# Substitutions in a minibinder against a DUF2508 domain-containing protein

The target was a DUF2508 domain-containing protein from Clostridiaceae.

Target sequence: MNRYSVVQYLLRKGSKYTPKQKKLLKDIEMARQELERCRIYFDTVKDPHLVDYAIYMEEAAKAKYMYLLNEMKKNKIKLKYKNISKNLDNNRKLS

Starting binder sequence: MSREEIYNILLIAIEFAADRFDAEGLDPEELARALIESNLSKEEIIDELVKKFKKLSDEGISAEEIRRVLEKVFLKLKISIEERQ

Every structure and binding outcome here was predicted from a modeled interface, not measured.

## K to Y at position 72

Replacing K with Y at binder position 72 was predicted to weaken binding greatly relative to the starting design, the first template. In helix 4, K72 had hydrogen-bonded to the backbone of target F42, D43 and V45 while resting against F42 and V51. The variant yielded no reliable model of the complex. A lysine amine can serve several backbone carbonyls at once, which a tyrosine probably could not.

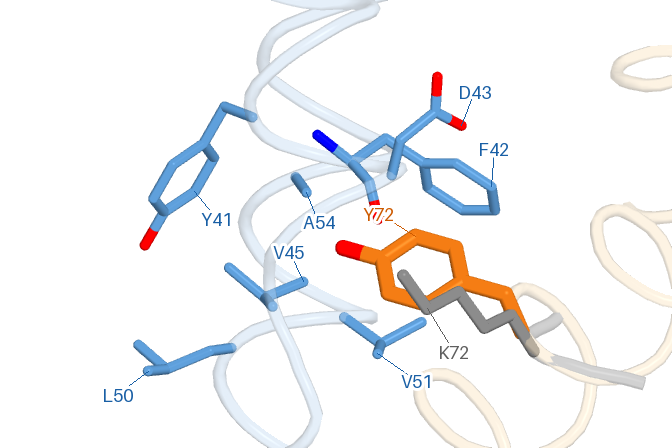
K to Y at position 72, overlaid on the template's pose near target F42, D43, V45 and V51, with the old side chain gray, the new one orange and target residues blue. Each close-up shows one of several predicted models, with close polar atoms joined by dashes; the description keeps to bonds found in a majority of the models.

## V to A at position 69

The variant with V to A at position 69 ranked far worse. V69, also in helix 4, had leaned on target F42, whereas the alanine variant could not be placed with confidence. Removing two methyl groups presumably left that aromatic ring less well covered.

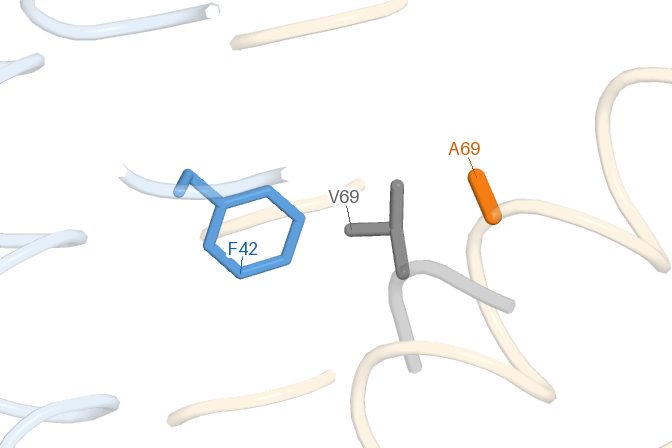
V to A at position 69, beside target F42.

## L to Q at position 77

The substitution L to Q at position 77 outperformed the template in silico and was carried forward. Neither side chain at this helix 4 position made steady contact with the target. Binder K72 gained a contact with target V45, but the contacts did not reveal how the substitution helped.

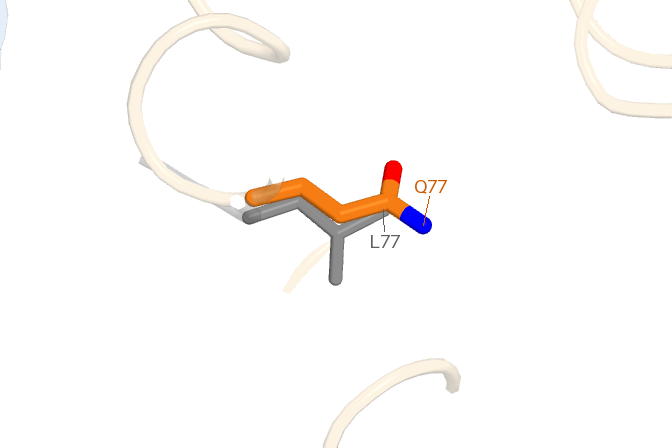
L to Q at position 77, with no target residue near enough to draw.

## K to S at position 72

With K to S at position 72, the predicted effect was strongly negative. The lysine had lain against target F42, V45 and V51 while making its backbone hydrogen bonds; the serine variant had no dependable pose. Since both a large and a small hydroxyl-bearing residue had fared badly, lysine's reach and charged tip seemed to matter.

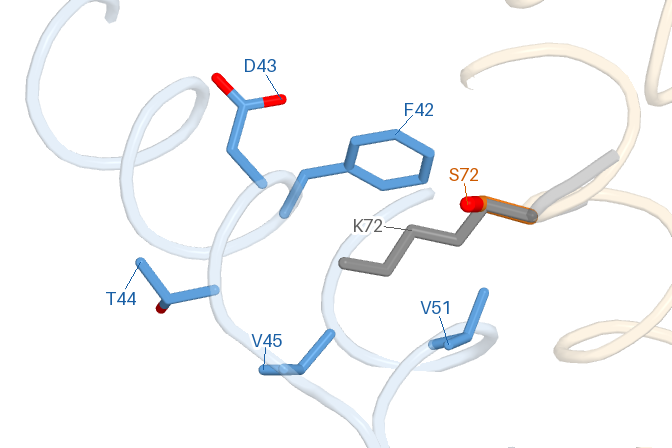
K to S at position 72, overlaid on the template's pose near target F42, D43, V45 and V51.

## D to N at position 19, A to V at 23, E to G at 24

Together, D to N at position 19, A to V at 23 and E to G at 24 were predicted to strengthen binding, and this variant became the template. In helix 1, D19 had sat near the like charge of target E59. Neutral N19 still touched E59, kept the hydrogen bond from its backbone to target K62, and also lay against K62. Loop positions 23 and 24, previously without steady contacts, now grazed target L94.

The pose shifted: binder K76 gained contacts with target P48 and V51, while binder I79 lost target H49. Relief of charge repulsion was a plausible cause of the gain, but no single substitution could be credited.

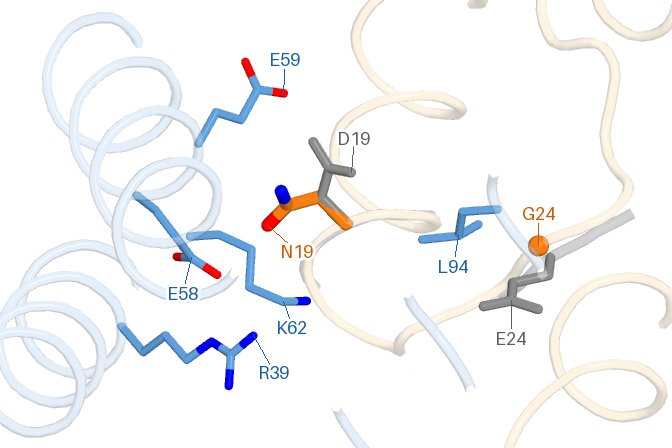
D to N at position 19 and E to G at 24, with the old binder overlaid on the new pose near target E59, K62 and L94.

## F to L at position 16, N to Y at 19, D to T at 58

Combining F to L at position 16, N to Y at 19 and D to T at 58 gave a variant that underperformed badly in silico. In the template, F16 of helix 1 nestled among target F42, I55, E58 and E59, N19 touched target E59 and K62, and the binder's loop residue D58 formed a salt bridge with target K86. No trustworthy pose emerged, so the costs of losing a ring, adding bulk and removing a charge could not be separated.

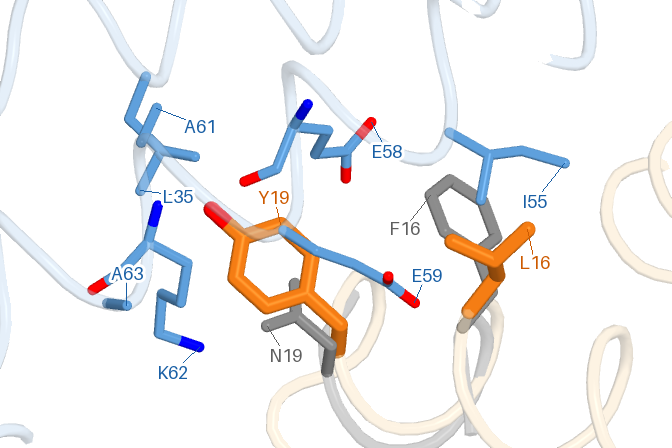
F to L at position 16 and N to Y at 19, overlaid on the template's pose near target I55, E58, E59 and K62.

## R to N at position 20, D to E at 58, K to F at 76

The substitutions R to N at position 20, D to E at 58 and K to F at 76 together ranked far worse. R20 in helix 1 had formed salt bridges with target D43 and E58 and hydrogen bonds with target R39. K76 in helix 4 had paired with target D52, and binder D58 with target K86. The variant's placement was uncertain. Position 58 kept its charge, so removing two positive charges from an acidic surface was the likelier cause.

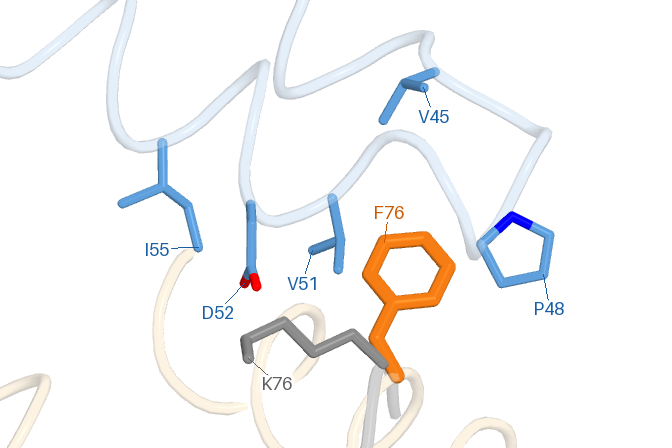
K to F at position 76, near target P48, V51, D52 and I55.

## I to A at position 79

Changing I to A at position 79 had an essentially neutral predicted effect, and the template stood. Late in helix 4, I79 had touched target P48; A79 touched both P48 and H49. Binder D22 gained a contact with target N90, while binder N19 lost target E59 and binder K76 lost P48. A large side chain appeared unnecessary here.

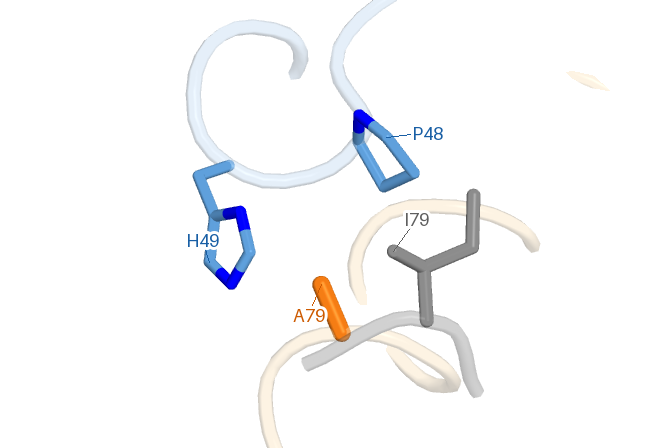
I to A at position 79, with the old binder overlaid on the new pose near target P48 and H49.

## F to Y at position 16

The substitution F to Y at position 16 was predicted to weaken binding sharply. Y16 kept the contacts with target F42, I55 and E58 and added a hydrogen bond to E58, but no longer touched E59. Binder R20 lost both its salt bridge with E58 and its hydrogen bond to the backbone of target R39, and binder N19 lost E59. The added hydroxyl may have competed with R20 for E58, gaining one hydrogen bond at the expense of a larger network.

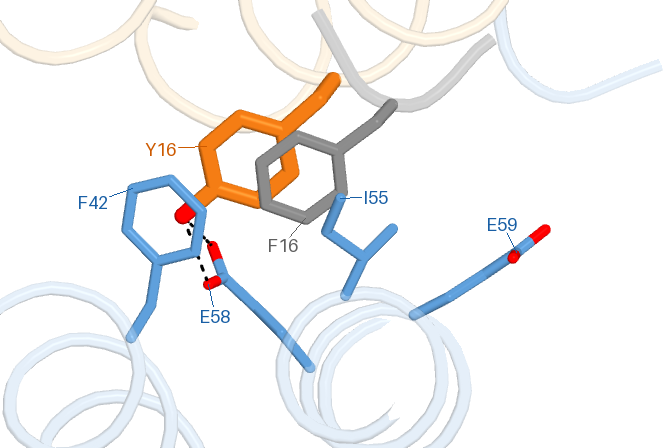
F to Y at position 16, among target F42, I55, E58 and E59.

## E to I at position 83

With E to I at position 83, the variant ranked about level with the template, which was retained. Neither residue, near the end of helix 4, engaged the target steadily, so the added hydrophobic surface apparently found no partner.

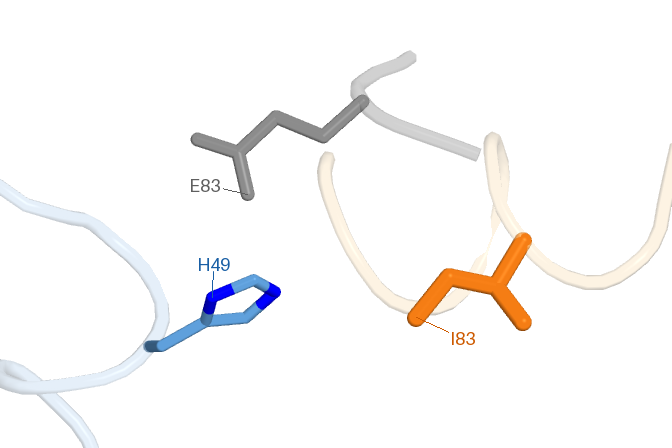
E to I at position 83, with the old binder overlaid on the new pose near target H49.

## R to V at position 20, K to Y at 72, V to T at 73

The predicted effect of R to V at position 20, K to Y at 72 and V to T at 73 was strongly negative. The variant, which had no reliable pose, lacked R20's charge and K72's amine. It also put a hydroxyl where V73 of helix 4 had met the nonpolar target residues F42 and I55. Tyrosine at 72 had already been very costly alone, so little could be inferred about the other two.

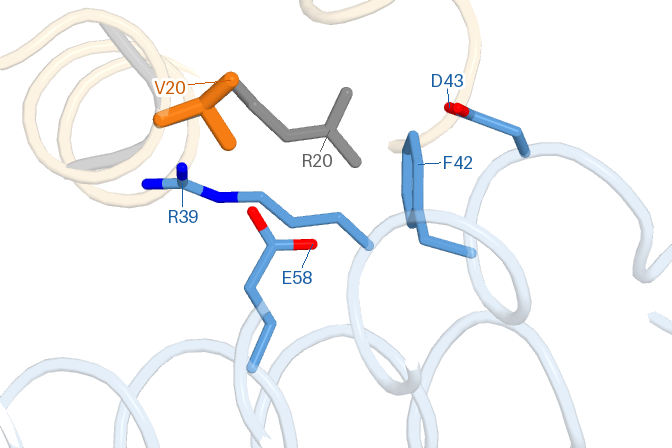
R to V at position 20, overlaid on the template's pose near target R39, F42, D43 and E58.

## I to E at position 79

Predicted binding was about unchanged by I to E at position 79, and isoleucine stayed. E79 rested against target P48 just as I79 had. Tolerance of both alanine and glutamate suggested a peripheral contact with little chemical preference.

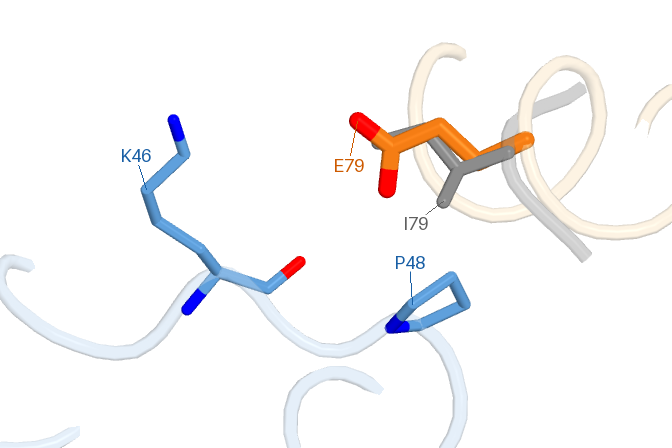
I to E at position 79, near target K46 and P48.

## E to R at position 15

The variant carrying E to R at position 15 ranked better and became the template. Both residues at this helix 1 position only brushed target E59. Binder I12 gained a contact with target I55 and binder I79 regained target H49, while binder N19 lost E59 and binder K76 lost target P48 and V51. A positive charge may have suited the acidic neighborhood better, although R15 formed no salt bridge with the target.

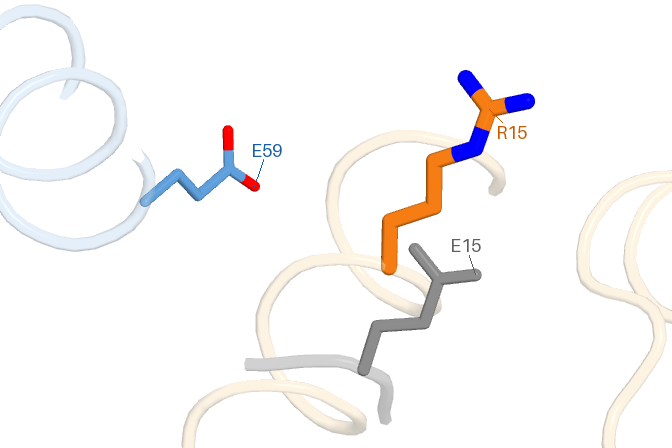
E to R at position 15, near target E59.

## F to K at position 16

Substituting K for F at position 16 was predicted to weaken binding severely. F16 had bordered target E58 and E59 but also covered F42 and I55, and the lysine variant could not be confidently positioned. Given the tyrosine result as well, this site seemed to favor a wholly nonpolar ring despite the nearby acids.

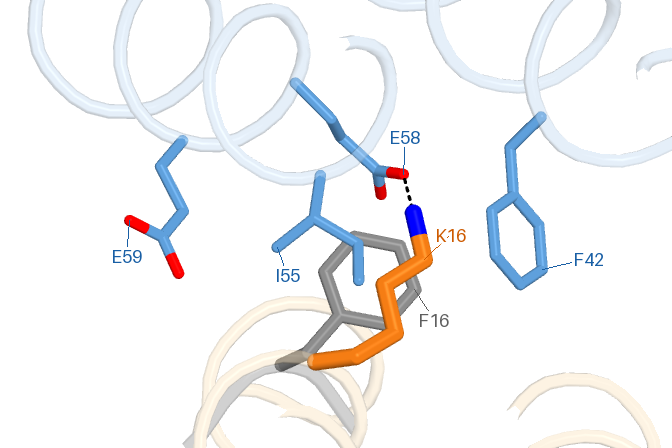
F to K at position 16, among target F42, I55, E58 and E59.

## D to S at position 58

For D to S at binder position 58, performance in silico roughly matched the template, which was kept. In this template the loop aspartate no longer had a steady target contact, nor did serine make one. The earlier salt bridge with target K86 was probably incidental.

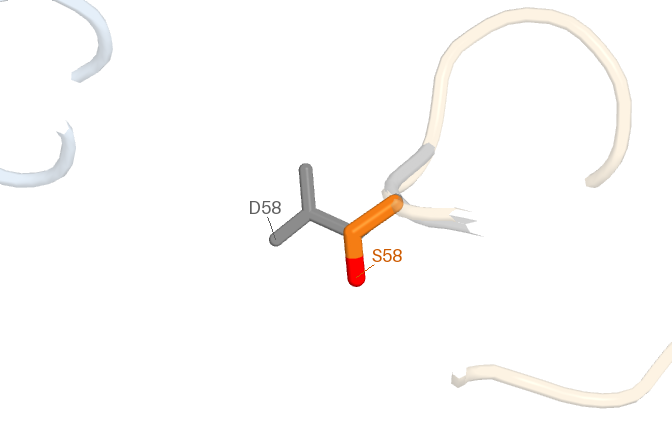
D to S at position 58, with the old binder overlaid on the new pose and no target residue near enough to draw.

## F to K at position 16, K to H at 72, V to F at 73

The combination of F to K at position 16, K to H at 72 and V to F at 73 underperformed by a wide margin in silico. All three original residues had contacted target F42, and no credible pose remained. Histidine lacks lysine's reach and phenylalanine may have crowded position 73, but lysine at 16 could have explained the loss alone.

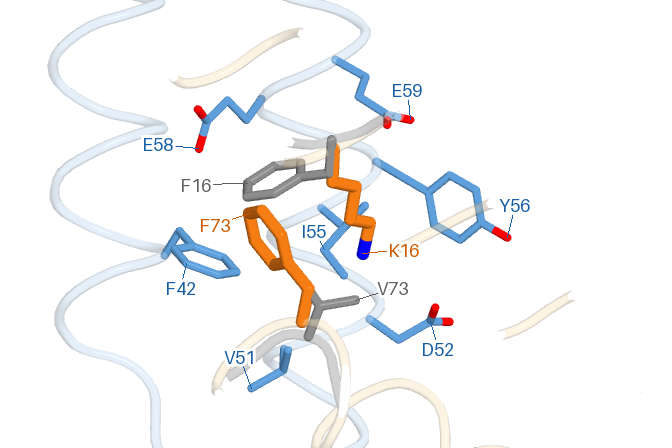
F to K at position 16 and V to F at 73, overlaid on the template's pose near target F42, I55, E58 and E59.

## V to A at position 69 in the current template

Repeated in this template, V to A at position 69 ranked worse, though less drastically than before. A69 only skimmed target F42, against which valine had fitted closely. Binder R68 lost its salt bridge with target D43, and binder I79 lost target H49, suggesting that valine helped to seat helix 4.

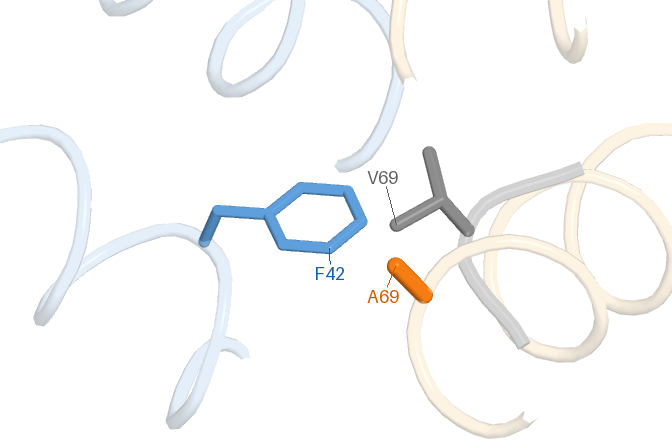
V to A at position 69, beside target F42.

## The resulting design

The best design carried E to R at position 15, D to N at 19, A to V at 23, E to G at 24 and L to Q at 77. It ranked far better than the start, and its interface was modeled with confidence.

Final binder sequence: MSREEIYNILLIAIRFAANRFDVGGLDPEELARALIESNLSKEEIIDELVKKFKKLSDEGISAEEIRRVLEKVFLKQKISIEERQ

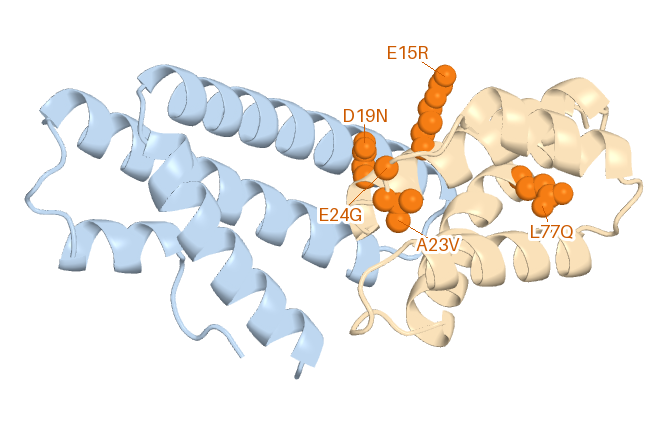
The final complex, with the target pale blue, the binder pale orange and side chains that differ from the start shown as orange spheres.

## What the predictions favored

The predictions favored nonpolar cover for target F42 and I55 from binder helices 1 and 4: phenylalanine at 16 and valine at 69, joined by V73 and I12. They also favored lysine at 72, reaching the backbone of target F42, D43 and V45.

Around this core, positive binder residues met target acids: R20 with D43 and E58, R68 with D43, and K76 with D52. These roles rested mainly on modeled contacts, since none of those residues, nor V73 or I12, was replaced alone. Near target E59, the better designs had neutral or positive residues at 19 and 15, while binder D22 paired with target K62 in the final model.

Binder positions 58, 79 and 83 tolerated the single substitutions tried, and glutamine was preferred to leucine at 77 for unclear reasons. The predictions argued against a hydroxyl or charge at 16, a smaller side chain at 69 and replacing the lysine at 72.